Designing a minibinder against a bacterial DUF1801 domain-containing protein

The target is a bacterial DUF1801 domain-containing protein with this sequence: MPDAEAQLDGFLAKFEPEVAGQARSLLARMRARIAGAQVLVYDNYNALAIGFGPSDKAGAAVLSLAVFPRWVTLCFLQGKGLPDPAGLLKGAGSRVRHIRLDPPERLDMPEVQALISEAMARAEPPFDPAAPQRLIVKSVSAKQRPRRPRRPGG

The starting binder has this sequence: EEDEEEFTEEELDELLEEQFDKALDIFDNNFSEFAGEDGEDLFALLVIFLKIFGKIVEEIEEAEDPEEAAEELFEEYFGNNEIFEEEYEEFLNQ

Predicted structure:
């Protein structure tokens, strides 16, 4: 039986190598950033959704990486009202905000890290930094589509 | 020429990013209230949104005129709540 890490590696391998490498690096950084995170993976049609929260319940997730064929976005699931003095958050809806991580080094910006810290601080229940981090594959869509952009041959 | 139909990789990427931002706002406004008092379903609802958006992206990428397709598909998928409600009901029945 493949473990969750092996399954996730397989999901990422469906993307172009550059996007897959970026997603792996971003995921590793998020896991290192969030002690005690439960990492919830949905392998979904032509995208990969990865949630970060204090429990294995999807509703507790506060942050998500959404991996698309062409880019990775960081979603703040309760993003409205987060202090954003640099104006980095996109979105005008009732709760969700997002930041496209292109280039992926945008994750390292102090302003983005401050937003992540605040989102984590607001989590309910709170994160337990002593808890073991887990990677949990929540669903794998039966229908799958290519994760690589359609391009003129090259 | 003012109205060339040259649709570069960069232009497609920008179109899709714009469509994502607009569609996510509609999702957030229409479905975040179904997340319950504690927000239990919000990430699961986002997963449903990503499925719907993925279908739109596929159709835009295959269209001869991606900008026209984006306008038509956006209205079809997000001009009212019918498709969101159908996907949500399917999700609830699984």
């Amino acid at each position: 039986m493949p473990d969750a890490e092996a399954q996730l590696d397989g999901f990422l391998a469906k993307f172009e190598p550059e996007v897959a490498g970026q997603a792996r690096s971003l995921l590793a950084r998020m896991r290192a950033r969030i002690a005690g995170a439960q990492v919830l993976v949905y392998d979904n049609y032509n995208a990969l959704a990865i949630g970060f929260g204090p429990s294995d319940k999807a509703g507790a997730a506060v942050l998500s990486l959404a991996v698309f064929p062409r880019w990775v976005t960081l979603c703040f699931l309760q993003g409205k009202g987060l202090p954003d003095p640099a104006g980095l958050l996109k979105g005008a809806g009732s709760r969700v905000r997002h930041i496209r991580l292109d280039p992926p080094e945008r994750l390292d910006m102090p302003e983005v890290q401050a937003l992540i810290s605040e989102a984590m601080a607001r989590a309910e229940p709170p994160f337990d930094p002593a808890a073991p981090q887990r990677l949990i594959v929540k669903s794998v869509s039966a229908k799958q589509r290519p994760r690589r952009p359609r391009r003129p041959g090259g | 020429e003012e109205d060339e139909e040259e649709f570069t990789e960069e232009e497609l990427d920008e179109l899709l990013e714009e469509q994502f931002d607009k569609a996510l706002d509609i999702f957030d406004n229409n479905f975040s209230e179904f997340a319950g008092e504690d927000g239990e379903d919000l990430f699961a609802l986002l997963v449903i949104f990503l499925k719907i958006f993925g279908k739109i992206v596929e159709e835009i990428e295959e269209a001869e005129d991606p900008e026209e397709a984006a306008e038509e598909l956006f209205e079809e998928y997000f001009g009212n709540n019918e498709i969101f409600e159908e996907e949500y009901e399917e999700f609830l029945n699984q």

All structures and binding effects described here are computed predictions, and none has been measured.

What does G39Y do in the binder loop that leads into helix 2? Predicted affinity stays about level with that of the template, the best design so far and at this point the starting sequence. Glycine only grazes target G59 and R95, whereas tyrosine rests against target Q78. The new contact brings no evident benefit, and the mutation is not kept.

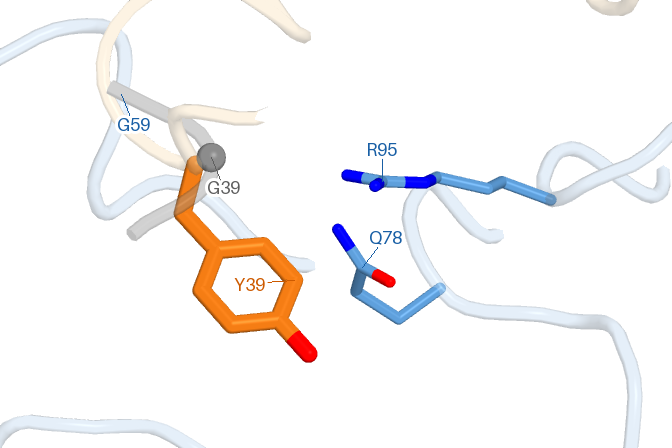
G39Y beside target G59, Q78 and R95, with the old side chain in gray, the new one in orange and target residues in blue. Here and below, any dashes link polar atoms that lie close in one sampled model; a bond that most other predictions lack is treated as absent in the text.

How does the binder respond to E40Q, one step along the same loop? The predicted effect is neutral. E40 makes a backbone-to-backbone hydrogen bond with target G59, which Q40 merely brushes. Neither that bond nor the negative charge seems essential, and the template keeps E40.

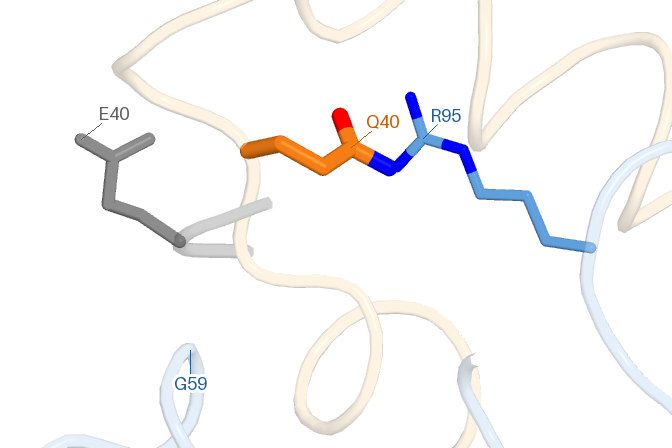
E40Q with target G59 and R95.

What happens with L24G in binder helix 1? The result is a large predicted loss. Leucine lies against target V96 and H98, while glycine has no lasting contact, and binder L42 also loses touch with target V96. Removing the side chain probably leaves a hole in the hydrophobic packing, and glycine's flexibility may weaken the helix too. L24 stays.

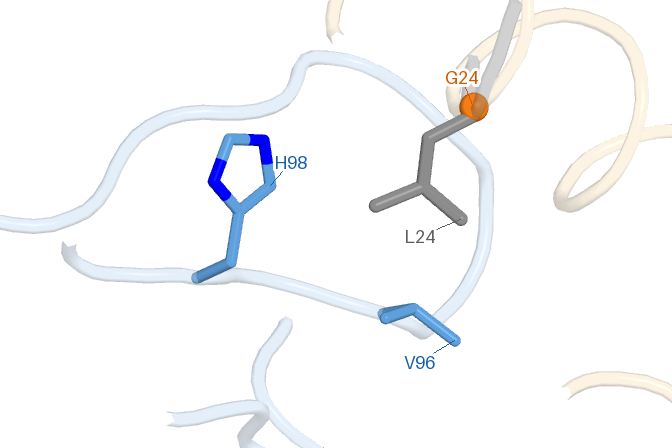
L24G with target V96 and H98.

Does E62T, in binder helix 2, change anything? No real shift in affinity is predicted. Glutamate makes no consistent contact in this template, and threonine only skims target R150. The position appears to contribute little here, so the mutation is set aside.

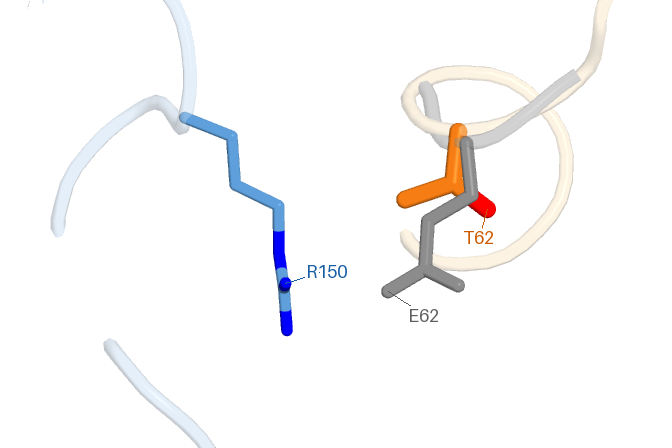
E62T with target R150.

What comes of L50V, midway along binder helix 2? It is expected to enhance affinity. Leucine packs against target F68, and the shorter valine meets both F68 and A49. Elsewhere, binder F20 gains contact with target T73, binder V57 reaches target W71, and binder D21 forms a salt bridge with target K90, although binder D13 loses its bridge to target R100. A more compact hydrophobic side chain may let both helices settle better against the target's strands. This variant becomes the template.

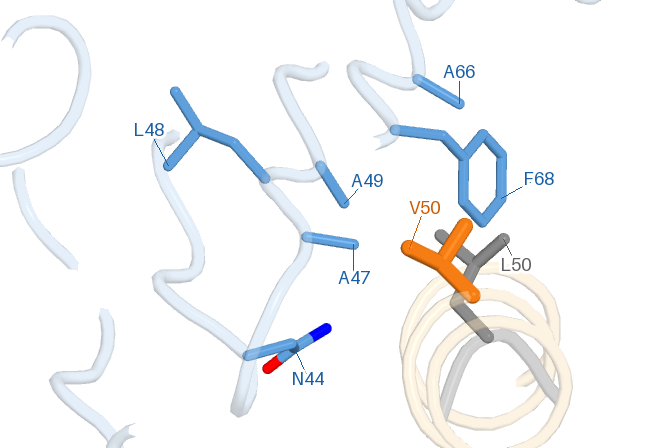
L50V among target residues including A49, A66 and F68.

How does G54S fare, one turn farther along that helix? The prediction is essentially unchanged. Glycine hydrogen-bonds to target N46 through its backbone. Serine also bonds to N46 and adds contact with target F68, so there seems to be room for a small side chain but no reward for it. The template retains G54.

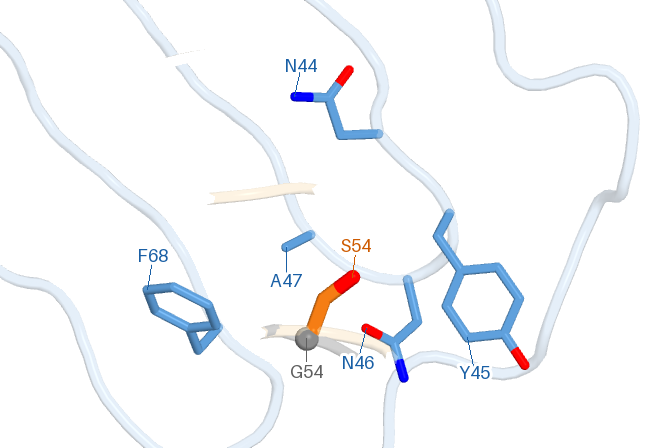
G54S near target N44, Y45, N46, A47 and F68.

What is the effect of E58Y in binder helix 2? The predicted effect is strongly negative. Glutamate lies against target Y45, hydrogen-bonds to it and forms a salt bridge with target R145. With tyrosine, the binder cannot be placed reliably on the target, so no new contacts can be described. The bulky ring may not fit this site, though that is only an inference. The mutation is dropped.

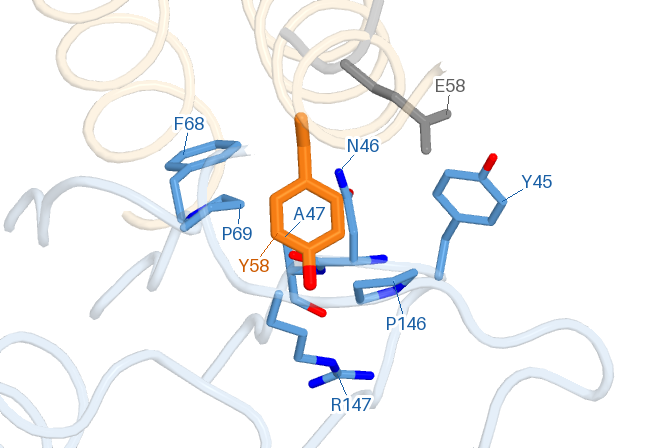
E58Y laid onto the template's pose, with nearby target residues including Y45, N46, F68 and P69.

Where does F20W, in binder helix 1, leave the design? It brings a predicted loss. Phenylalanine nestles among target F68, W71, T73 and H98. Tryptophan keeps the contacts with F68, W71 and T73 and extends to target C75, but it trades packing on H98 for a hydrogen bond, while binder D21 loses its own bond to H98. The larger, partly polar ring probably fits less well despite its reach. F20 remains.

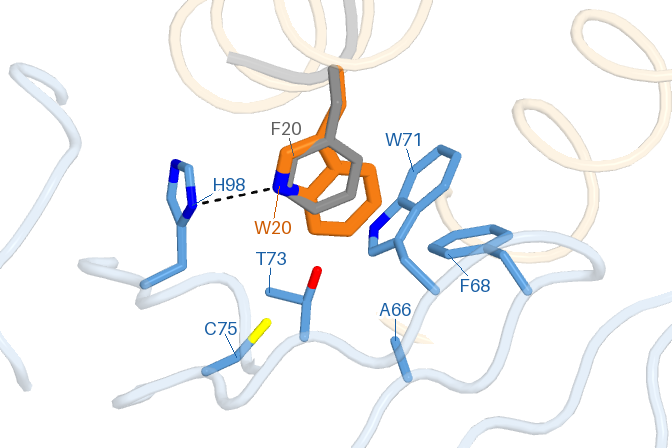
F20W surrounded by target A66, F68, W71, T73, C75 and H98.

Does D3W, near the binder's N-terminus, make a difference? Computed affinity hardly moves. Neither aspartate nor tryptophan holds a contact with the target from this loop. A large hydrophobic group presumably has little to offer without a surface to lie against, and it is not adopted.

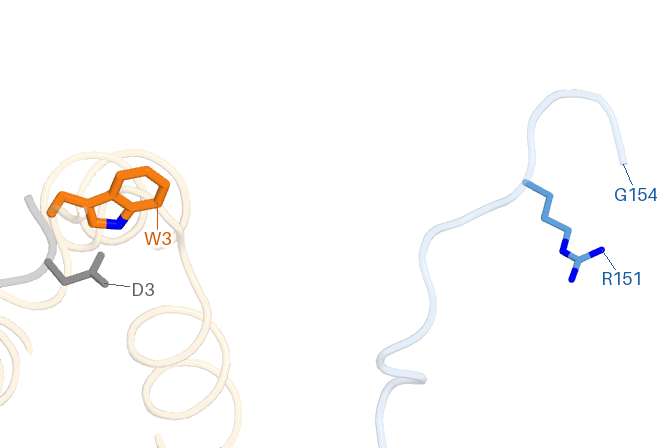
D3W with target R151 and G154.

What follows when L24M and F34Y in binder helix 1 are combined with V57M in helix 2? Together they give a predicted gain. M24 keeps leucine's contact with target H98 but not the one with V96, and position 34 stays off the target with either ring. V57 meets only target W71, whereas the longer, flexible M57 spreads across target F68, P69, R70 and W71.

Around them, binder D13 regains its salt bridge to target R100, binder L16 meets target R70, and binder S32 hydrogen-bonds to target S94. Binder D21 loses its bond to target H98, and binder F53 parts from target W71. The wider packing at position 57 is a plausible contributor, but the variant cannot separate the three mutations. All three enter the template.

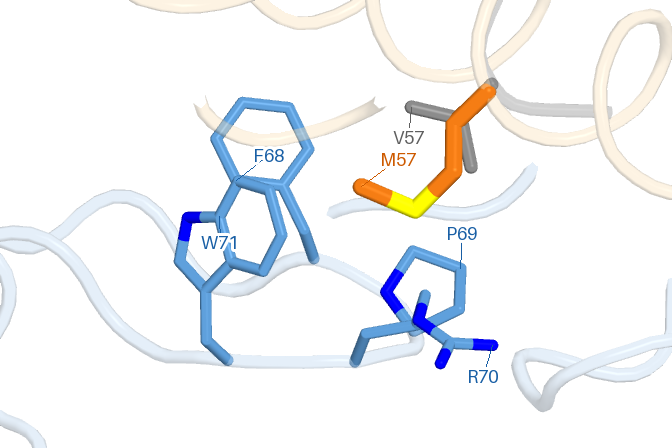
V57M with target F68, P69, R70 and W71.

How does S32E play out late in binder helix 1? Its predicted effect is negligible. Serine and glutamate both hydrogen-bond to target S94, which suggests that either polar group can serve. The template keeps serine.

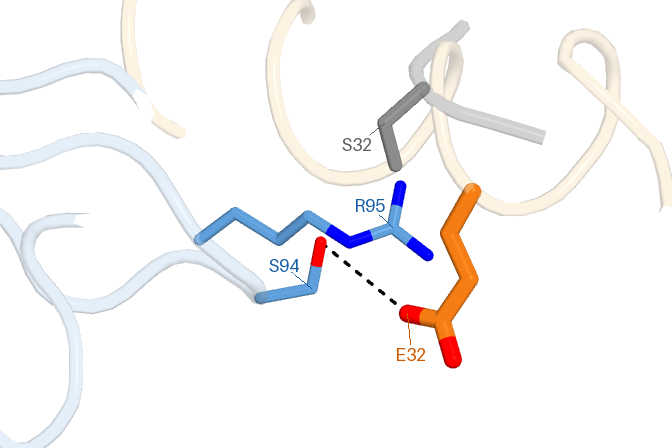
S32E with target S94 and R95.

What about Q19V in the same helix? The variant and the template are about even in predicted affinity. Neither side chain engages the target. Binder D28 picks up a salt bridge with target R97 and binder F53 returns to target W71, but these indirect changes yield no net advantage. Q19 is retained.

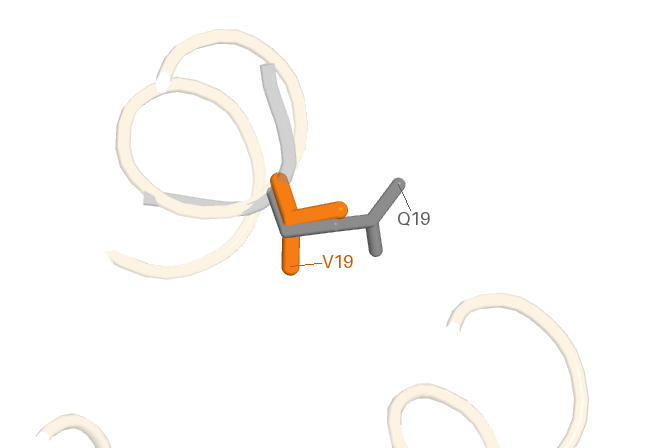
Q19V, with no target residue close enough to be drawn.

What does E9D do at the start of binder helix 1? It is expected to leave affinity much as it is. The shorter aspartate preserves glutamate's salt bridge with target R70 and adds a hydrogen bond to it involving the backbone. Either acid appears to suit this arginine, and E9 stays.

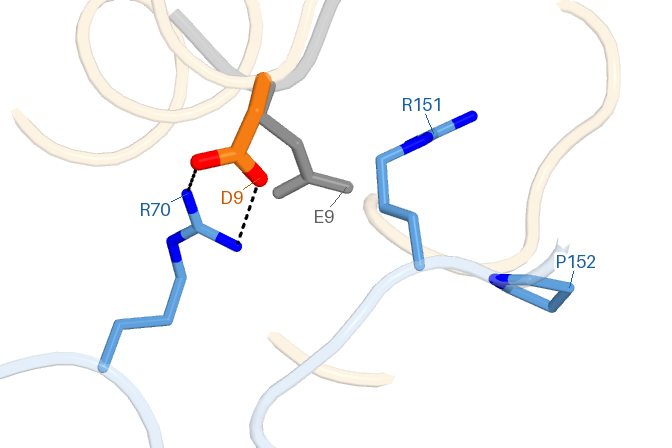
E9D with target R70, R151 and P152.

Does A44E, early in binder helix 2, alter the picture? Neither a gain nor a loss is predicted. Alanine just grazes target A58, and glutamate makes fuller contact with it. That small nonpolar residue offers no partner for the charge, which may be why little changes. The mutation is not carried forward.

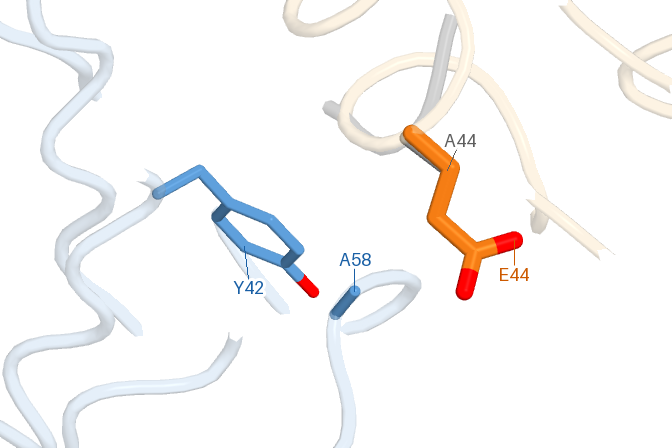
A44E with target Y42 and A58.

What happens when M24L, V50L and M57V restore the starting residues at those binder positions, with Y34 left in place? The combination is expected to reduce affinity. L24 recovers target V96 alongside H98, and L50 adds target A66 to valine's contacts with A49 and F68. V57, however, holds none of methionine's contacts with target F68, P69, R70 and W71. Binder D13 and L16 also lose their interactions with target R70, and binder S32 its bond to target S94, although binder D21 bonds to target H98 again.

The three reversions share the result, but it agrees with the earlier predicted gain from L50V and with a useful role for M57. Since leucine touches target A49 here too, that contact alone is unlikely to explain valine's advantage. The template is unchanged.

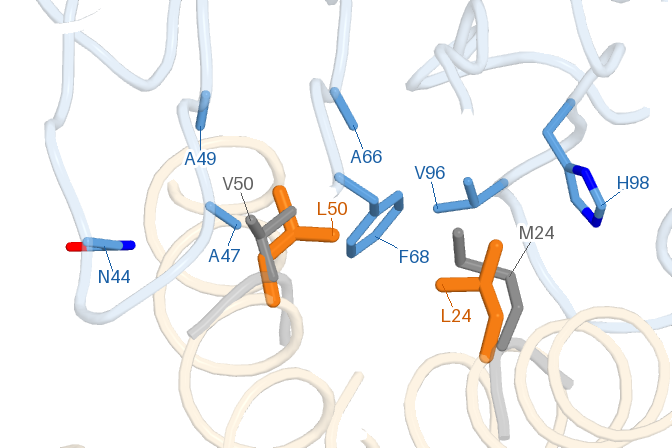
V50L and M24L, with target residues including A49, A66, F68, V96 and H98.

How does E58T fare in binder helix 2? The predicted effect is close to neutral. Threonine gives up glutamate's interactions with target Y45 and R145 and hydrogen-bonds to target N46 instead, while binder E61 loses contact with target P149. The salt bridge therefore looks dispensable when a small polar residue takes over. This supports the inference that tyrosine's predicted loss comes from its bulk more than from the missing charge. E58 is kept.

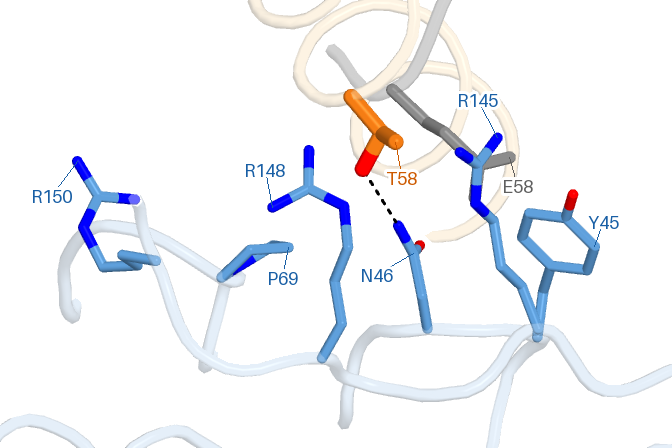
E58T near target residues including Y45, N46 and R145.

What results from E40G in the binder loop before helix 2? Predicted affinity again holds steady. In this template, glutamate makes only glancing contact with target G59, and glycine lightly brushes both A58 and G59. As with E40Q, the side chain seems to matter little, and the template stays as it is.

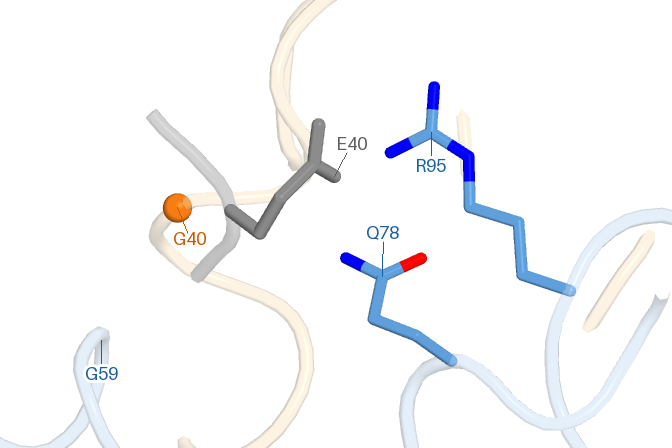
E40G with target G59, Q78 and R95.

What does L46F do in binder helix 2? No appreciable change is predicted. Leucine sits against target C75 and L77, and phenylalanine keeps both while reaching target S64 and A66. Meanwhile, binder V47 loses contact with target A49, and binder D25 with target G91. The ring apparently fits, but small adjustments elsewhere may offset its added packing. L46 is retained.

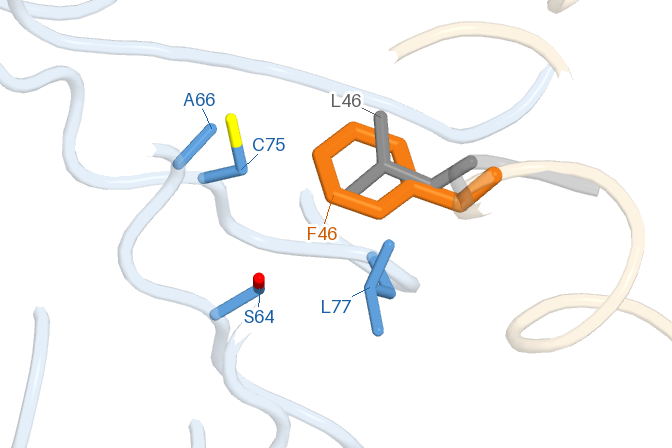
L46F with target S64, A66, C75 and L77.

The best design overall carries L24M, F34Y, L50V and V57M. It shows a large predicted gain over the starting binder, and its interface is modelled with confidence. Its sequence is: EEDEEEFTEEELDELLEEQFDKAMDIFDNNFSEYAGEDGEDLFALLVIFVKIFGKIMEEIEEAEDPEEAAEELFEEYFGNNEIFEEEYEEFLNQ

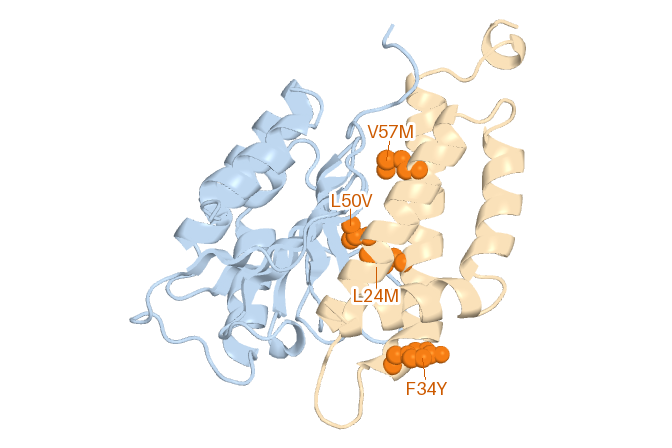
The final complex, with the target in pale blue, the binder in pale orange and side chains that differ from the start as orange spheres.

For this target, the predictions favor two helices that present well-sized hydrophobic side chains to the strands. At binder position 20, phenylalanine is preferred to tryptophan against target F68, W71, T73 and H98. Position 24 calls for a substantial nonpolar side chain, such as leucine or methionine, over target H98. Valine is favored over leucine at position 50, beside target A49 and F68, while position 46 accepts leucine or phenylalanine against target C75 and L77. Methionine at position 57 covers target F68 through W71, although its support comes only from combined mutations. Binder F43 packs broadly among target residues including Y42, A49 and L77, but no variant tests it.

Polar contacts surround this core in the model. The acidic binder residues E9, D13, E17 and D21 pair with target R70, R100 and K90, while binder D25, D28, N29 and S32 hydrogen-bond along the target loop from A92 to V96. Among these, only positions 9 and 32 are varied, and each tolerates another polar residue. Near target Y45 and N46, the predictions allow glycine or serine at binder position 54 and glutamate or threonine at position 58.

The changes to avoid, by these predictions, are stripping the side chain from binder position 24, enlarging the ring at 20 and placing tyrosine at 58. The mutations tried at peripheral positions 3, 19, 39, 40, 44 and 62 offer little, and an added contact does not by itself bring a predicted gain.